The target is a DUF1311 domain-containing protein from Gammaproteobacteria, and the sequence used here may be just one domain of it.

Target sequence: MKKYFIAVLLYIISMPTSAGSIDLKSKESYEKDSQQICYQKWNKRGELNSRMYKHCMEGQMDGYKELKYLHQYANQSFYSETAFPYCRDKWTKRGISDTRMMAHCLNQEIEGIKDVMYYREQYGEDTVNRIVARALVQFGSWNMAAYKVKRYFE

The starting design is a 64-residue minibinder: MRRRPRRFFVQLRRFERAIRKAKTEEEADAVLDEYLAEVGEDDEFLRFFLRYILYKAKKRLRKQ

Modelled complex:
């Protein structure tokens, strides 16, 4: 039990809840959001930089592909209760979702989980698990949890 | 630092090095299959990270 307290912590967080939907928007809906983001970025007074717009859209749709891949873990609490809602809320503004940045955010959340596991090995499970639990309640973010642990032991 | 058998971070680092040497998606799949055979079925986090690292590696290989 003590040696795998992070698993117990994640198990507690992973208890099934019917928390709000984490369903992805349709591909079409994300594509429309991406068009708006990329158009605003690369259209200057009616002159669209077509090369940069296309590159921007490729980045957005690549981000969507990564979201689809990661969403296979939607039944896992580390994703559904924290990482995805955190990244979605951070990168959705007025209903417009930035899929490139959402994917980057989720990648950082996964790195945060890896860092937490490293810190548990280095500094002991009890203190690290307590700090992580508080950060997840407060922020819903593994990247923030890893940061709080790092700051505590500095 | 004391060595520990099947430690998460040591196993993950070993896998990362092995997957970086893969030159095709088929080689990368074979590396994953080898490592998954050594990892217990109940080690869900390690198995998750192995699959995630493979996904990123395949993405890299497709861009070559």
């Amino acid at each position: 039990m003590k040696k795998y307290f992070i698993a117990v912590l994640l198990y507690i967080i992973s208890m099934p809840t019917s928390a709000g939907s984490i369903d992805l928007k349709s591909k079409e809906s994300y594509e429309k959001d991406s068009q708006q983001i990329c158009y605003q970025k690369w259209n200057k007074r009616g002159e669209l930089n077509s090369r940069m717009y296309k590159h921007c859209m490729e980045g957005q749709m690549d981000g969507y592909k990564e979201l689809k891949y990661l969403h296979q873990y939607a039944n896992q609490s580390f994703y559904s209760e924290t990482a995805f809602p955190y990244c979605r809320d951070k990168w959705t503004k007025r209903g417009i979702s930035d899929t490139r940045m959402m994917a980057h955010c989720l990648n950082q959340e996964i790195e945060g989980i890896k860092d937490v596991m490293y810190y548990r090995e280095q500094y002991g499970e009890d203190t690290v698990n307590r700090i992580v639990a508080r950060a997840l309640v407060q922020f819903g973010s593994w990247n923030m949890a890893a940061y709080k642990v790092k700051r505590y032991f500095e | 630092m004391r060595r520990r058998p099947r430690r998460f971070f040591v196993q993950l680092r070993r896998f990362e090095r092995a997957i970086r040497k893969a030159k095709t998606e088929e080689e990368a799949d074979a590396v994953l299959d080898e490592y998954l055979a050594e990892v217990g079925e109940d080690d869900e986090f390690l198995r998750f990270f192995l699959r995630y690292i493979l996904y990123k590696a395949k993405k890299r290989l497709r861009k070559q």

The site is mostly helical. The binder's third helix lies across the target's Glu66, Tyr69, Leu70, Tyr73, Phe78, Asn107, Ile110 and Ile113, while its first helix meets Lys114, Met117 and Tyr118. Every structure and binding outcome below comes from computation, not measurement.

## Glutamate 44

Would changing the binder's glutamate 44 to threonine make it hold the target more firmly? Yes, the prediction is a firmer hold. Glu44, in the third helix, has no steady contact, and Thr44 only grazes the target's Gln76. Elsewhere, binder Phe8 gains a backbone hydrogen bond to Glu121 and binder Phe45 meets Trp142, while binder Glu16 loses its salt bridge to Lys114. The benefit may come from a shift in how the binder sits. Thr44 is carried forward.

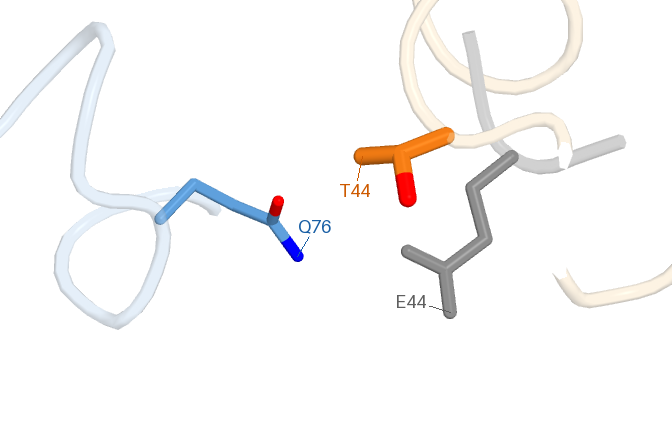
Glutamate 44 to threonine beside Gln76, with the old side chain gray, the new one orange and target residues blue. In every panel, a dashed line is a polar contact in that particular model; some don't hold up in repeat predictions, and the text doesn't count them.

## Phenylalanine 49

Could phenylalanine 49 to valine weaken the interaction? Yes, it is predicted to. From the third helix, Phe49 rests against the target's Ile110, Ile113 and Lys114. The mutant has no reliable modelled placement. Valine is also hydrophobic, but probably too short to fill the ring's space.

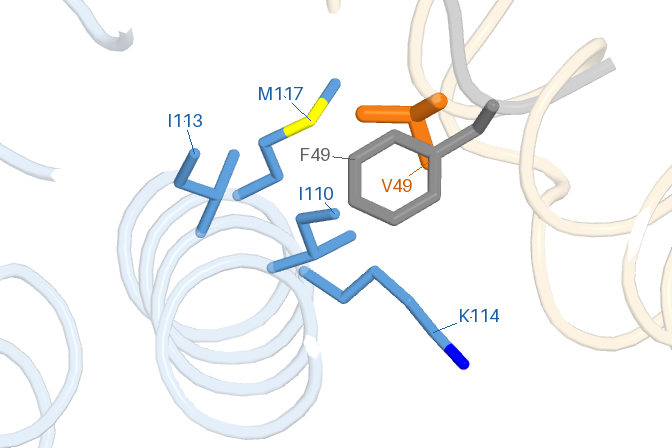
Phenylalanine 49 to valine, with target Ile110, Ile113, Lys114 and Met117.

## Arginine 6

Does arginine 6 to glutamine push affinity up or down? Neither, by the prediction. Neither side chain makes a lasting target contact from this binder loop, so the charge appears dispensable. The best design so far keeps Arg6.

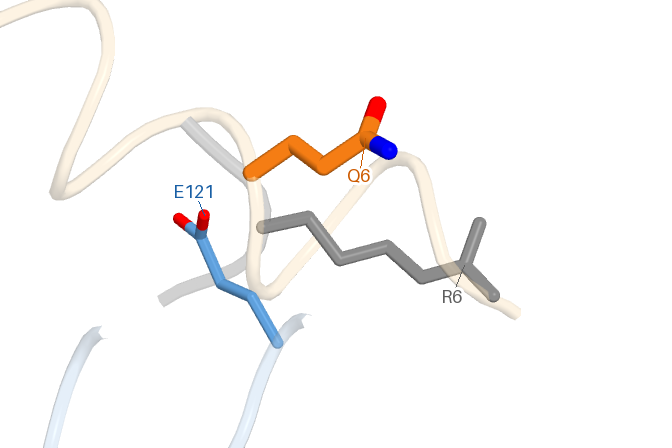
Arginine 6 to glutamine, with target Glu121.

## Proline 5

Is binding lost with proline 5 to alanine? Predicted binding does decline, and the mutant's position on the target is uncertain. Pro5 has no steady target contact, so contacts do not explain this. Proline restricts the backbone and may help shape the loop before the first helix.

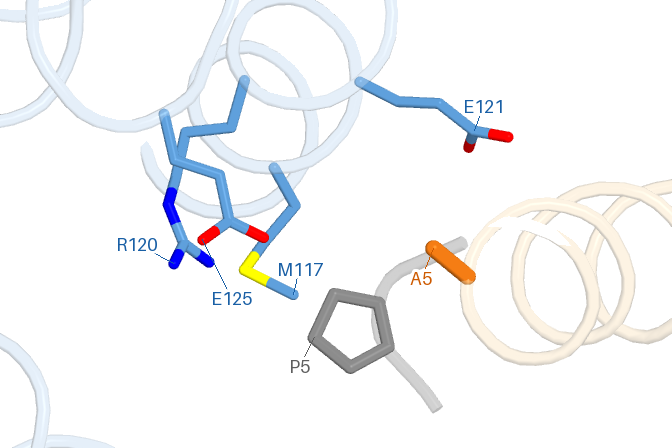
Proline 5 to alanine, with target Met117, Arg120, Glu121 and Glu125.

## Tyrosine 55

Can tyrosine 55 to phenylalanine be regarded as beneficial? No, it is predicted to make little difference. Either ring lies against the target's Glu66 and Tyr69 from the third helix, suggesting that the hydroxyl adds little. Tyr55 stays.

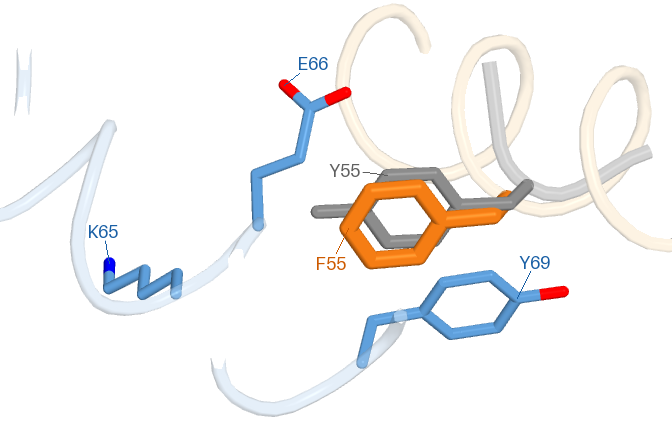
Tyrosine 55 to phenylalanine, with target Lys65, Glu66 and Tyr69.

## Tyrosine 55 again

Does the tyrosine 55 to leucine mutant outperform the best design so far? No, its predicted binding is far weaker, and it cannot be placed with confidence. Since phenylalanine serves here and leucine does not, the target's Glu66 and Tyr69 seem to need a broad, flat ring against them.

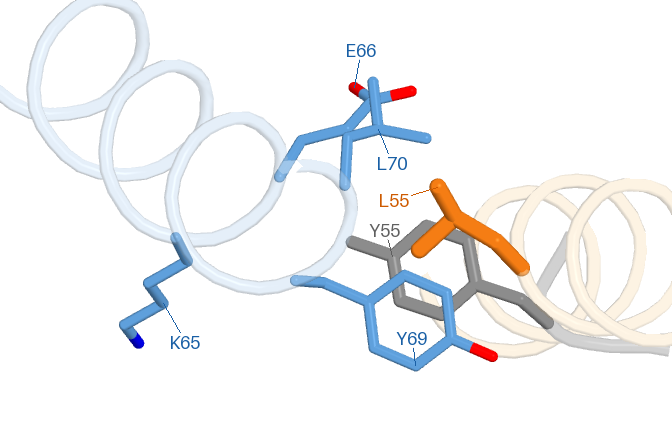
Tyrosine 55 to leucine, with target Lys65, Glu66, Tyr69 and Leu70.

## Positions 5 and 49

Would proline 5 to arginine together with phenylalanine 49 to aspartate tighten the hold? No, the predicted hold is much looser, with no dependable bound arrangement. Aspartate would put a charge where Phe49 covers the target's Ile110 and Ile113, which is usually costly. But the loop also loses its proline, and earlier replacements at each position were unfavorable, so the blame cannot be divided.

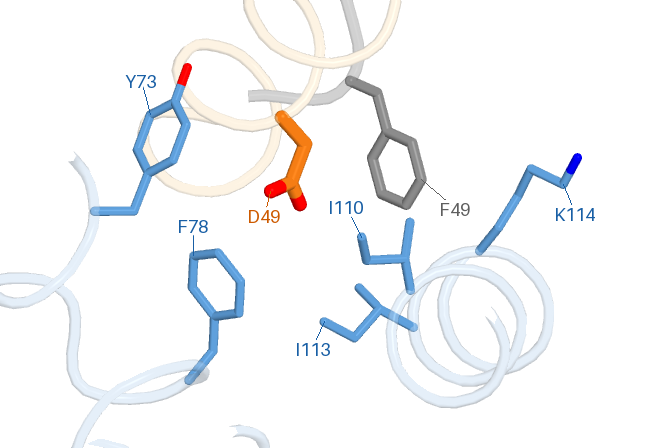
Phenylalanine 49 to aspartate, laid onto the earlier design's pose, with target Tyr73, Phe78, Ile110, Ile113 and Lys114.

## Positions 7 and 9

Could arginine 7 to serine with phenylalanine 9 to arginine weaken the interaction? That is unlikely, as the pair is predicted to strengthen it greatly. In the loop, Ser7 brushes the target's Glu121 just as Arg7 does. In the first helix, Arg9 takes over Phe9's packing against Tyr118, and binder Phe8 now reaches that tyrosine too.

Arginine can lie along an aromatic ring, and its charge may suit nearby Glu121. Still, the contacts change little for so large a gain, and neither replacement can be credited alone. Both are carried forward.

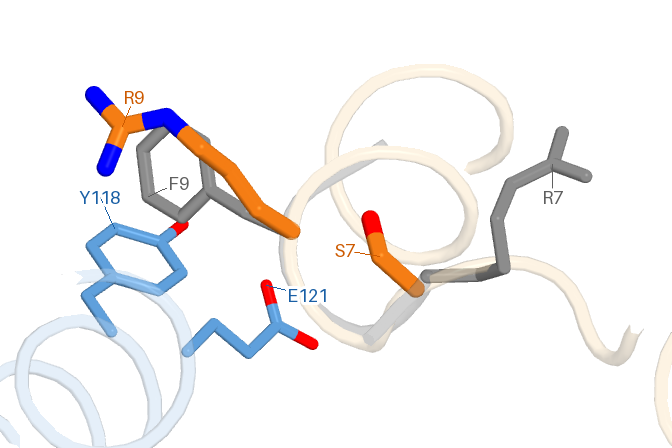
Arginine 7 to serine and phenylalanine 9 to arginine, with target Tyr118 and Glu121.

## Positions 9 and 48

Which way does affinity move with arginine 9 to methionine plus phenylalanine 48 to glutamine? Sharply down, in the prediction, and the mutant finds no convincing placement. Before the change, Arg9 lies on the target's Tyr118, and Phe48, in the third helix, nestles among Leu70, Tyr73, Phe78 and Ile110. One replacement removes a charge and the other makes a hydrophobic contact polar, so either could be responsible.

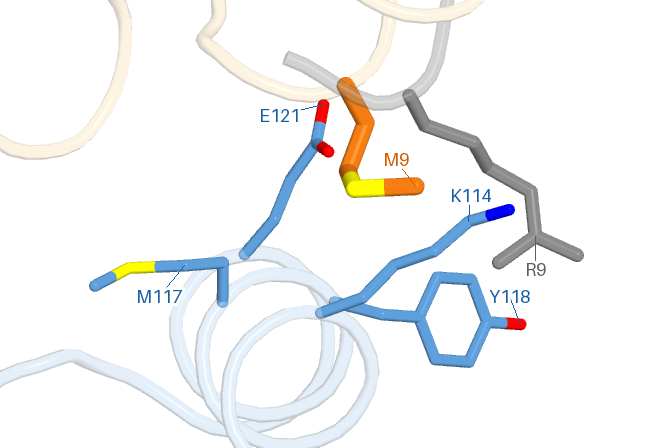
Arginine 9 to methionine, with target Lys114, Met117, Tyr118 and Glu121.

## Tyrosine 35

Is binding lost with tyrosine 35 to phenylalanine? No, predicted binding is preserved. The position is in the binder's second helix, and neither ring has a steady contact with the target. With nothing gained, Tyr35 remains.

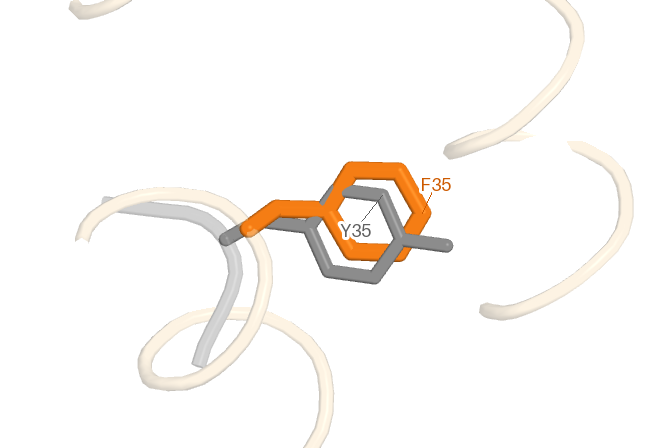
Tyrosine 35 to phenylalanine, with no target residue near enough to draw.

## Phenylalanine 48

Is phenylalanine 48 to glutamine, on its own, good for engaging the target? No, it is predicted to be very detrimental, leaving no trustworthy model of the complex. A polar amide is probably a poor match for the greasy patch of target Leu70, Tyr73, Phe78 and Ile110. This replacement could account for the earlier decline alongside Met9, whose own effect remains unknown.

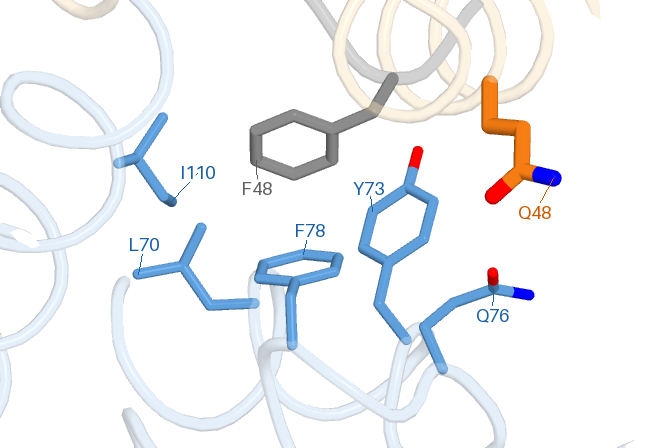
Phenylalanine 48 to glutamine, with target Leu70, Tyr73, Gln76, Phe78 and Ile110.

## Phenylalanine 8

Does the phenylalanine 8 to lysine mutant bind better than the best design so far? No, it is predicted to bind far worse. Lys8 keeps the first helix's contact with the target's Met117 and the backbone hydrogen bond to Glu121, but gives up Tyr118. Binder Phe45 also loses touch with Phe78. A slender, charged chain likely covers this surface less well than a ring.

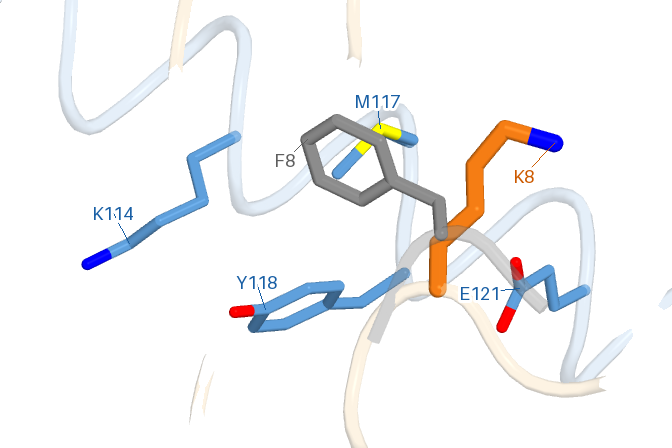
Phenylalanine 8 to lysine, with target Lys114, Met117, Tyr118 and Glu121.

## Arginine 9

Would the binder grip more firmly with arginine 9 to aspartate? No, the computed grip is far weaker, and its placement becomes doubtful. Arginine and the original phenylalanine are both large enough to rest on the target's Tyr118. Aspartate probably falls short, and its negative charge may repel Glu121.

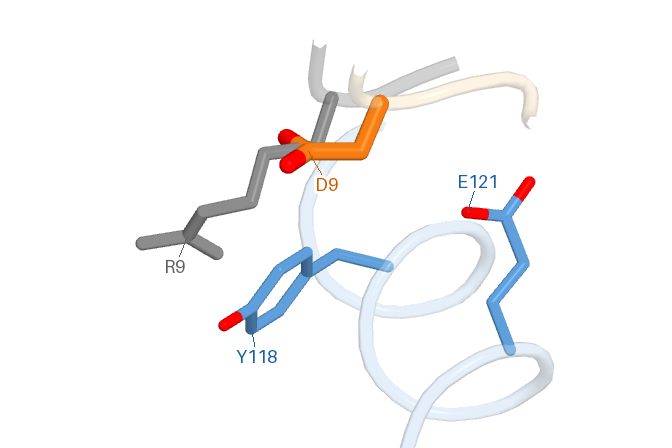
Arginine 9 to aspartate, with target Tyr118 and Glu121.

## Phenylalanine 48 again

Could phenylalanine 48 to methionine weaken the interaction? Yes, the predicted weakening is large. Met48 still touches the target's Tyr73, Phe78 and Ile110, but no longer Leu70. Together with the glutamine result, this suggests that hydrophobicity alone is not enough, and that the patch favors the breadth and rigidity of a phenyl ring.

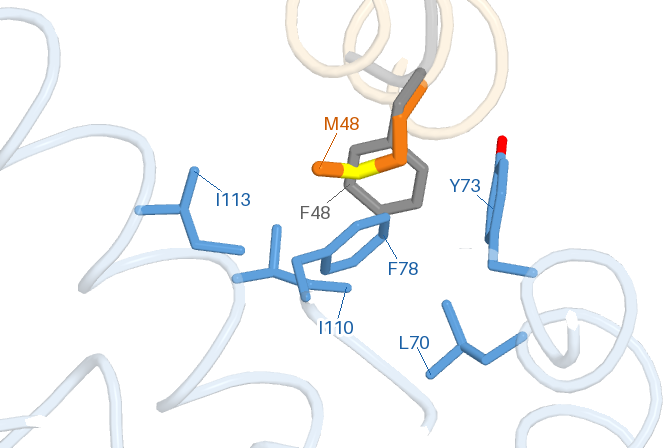
Phenylalanine 48 to methionine, with target Leu70, Tyr73, Phe78, Ile110 and Ile113.

## Positions 48 and 51

Do phenylalanine 48 to tryptophan and arginine 51 to glutamate raise or lower affinity? They lower predicted affinity steeply, and no bound arrangement is credible. Tryptophan may be too bulky for Phe48's place between the target's Leu70 and Phe78. One helical turn away, the other replacement reverses the charge of Arg51, which forms a backbone hydrogen bond with Tyr69. Their effects cannot be separated.

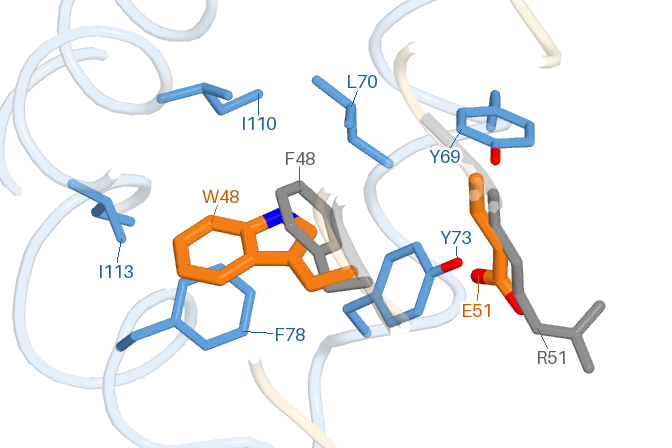
Phenylalanine 48 to tryptophan and arginine 51 to glutamate, laid onto the earlier design's pose, with target Tyr69, Leu70, Tyr73, Phe78, Ile110 and Ile113.

## Phenylalanine 49 again

Is binding lost with phenylalanine 49 to tyrosine? No, predicted binding improves. Tyr49 stays against the target's Ile110 and Lys114, leaves Ile113 and gains a hydrogen bond to Glu111. Binder Phe8 and Phe45 now pack against Lys114 and binder Leu12 against Tyr118, though Phe45 parts from Phe78. Tyrosine plausibly works because it keeps the ring that valine and aspartate lack while offering a hydroxyl to an acidic neighbor. Tyr49 is carried forward.

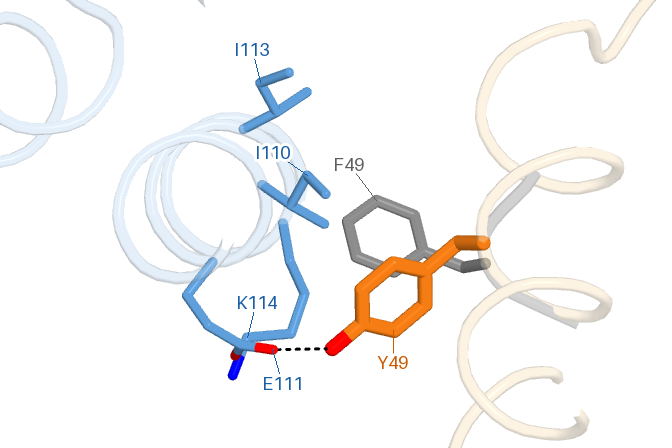
Phenylalanine 49 to tyrosine, with target Ile110, Glu111, Ile113 and Lys114.

## Positions 8 and 51

Can phenylalanine 8 to tryptophan with arginine 51 to glutamine be counted as beneficial? No, the pair is predicted to be detrimental. Trp8 keeps Phe8's contacts and adds packing against the target's Glu121. Gln51 keeps the backbone bond to Tyr69, and both packs against and hydrogen bonds to Tyr73. Binder Phe45 regains Phe78, but binder Arg9 loses a backbone hydrogen bond it had acquired with Glu121. Added contacts evidently need not mean a better fit, and it is unclear which replacement is costly.

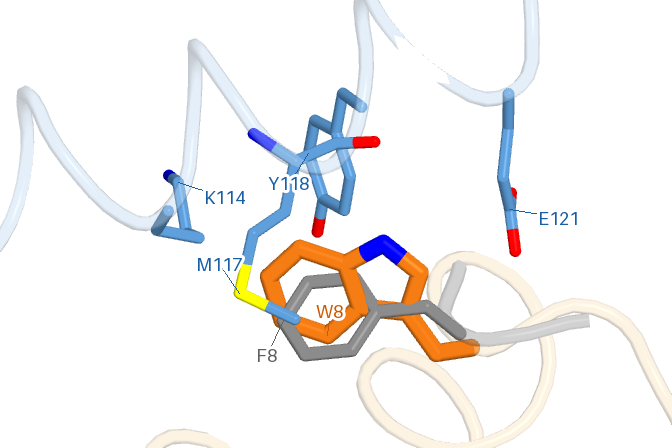
Phenylalanine 8 to tryptophan, with target Lys114, Met117, Tyr118 and Glu121.

## What the target wants

The best design overall combines arginine 7 to serine, phenylalanine 9 to arginine, glutamate 44 to threonine and phenylalanine 49 to tyrosine. Its interface is modelled with confidence, and its predicted binding is far better than the starting design's.

Final sequence: MRRRPRSFRVQLRRFERAIRKAKTEEEADAVLDEYLAEVGEDDTFLRFYLRYILYKAKKRLRKQ

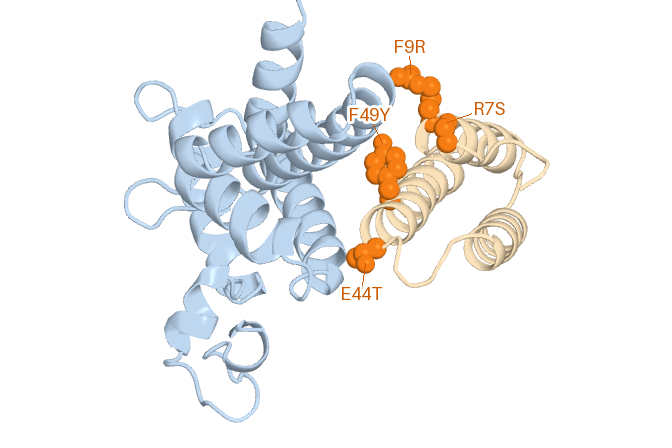
The final complex, with the target pale blue, the binder pale orange and side chains that differ from the start as orange spheres.

The predictions favor a row of aromatic rings on the binder's third helix. They prefer phenylalanine at 48 against the target's Leu70, Tyr73, Phe78 and Ile110, tyrosine at 49 to cover Ile110 and reach Glu111, and either ring at 55 against Tyr69. Threonine is favored over glutamate at 44. Binder Phe45, Tyr52, Lys56 and Lys59 add packing, hydrogen bonds to Asn107 and salt bridges to Glu66, though none was varied.

On the first helix, the predictions favor phenylalanine at 8 against the target's Met117 and Tyr118, and arginine at 9 on Tyr118, paired with serine at 7. Binder Pro5 and Arg51 are best kept, although Arg51 was never changed alone, while positions 6 and 35 tolerate the mild replacements tried. The predictions disfavor a negative charge at 9 and, above all, trading the rings at 8, 48, 49 or 55 for nonaromatic side chains, even hydrophobic ones where those were tried.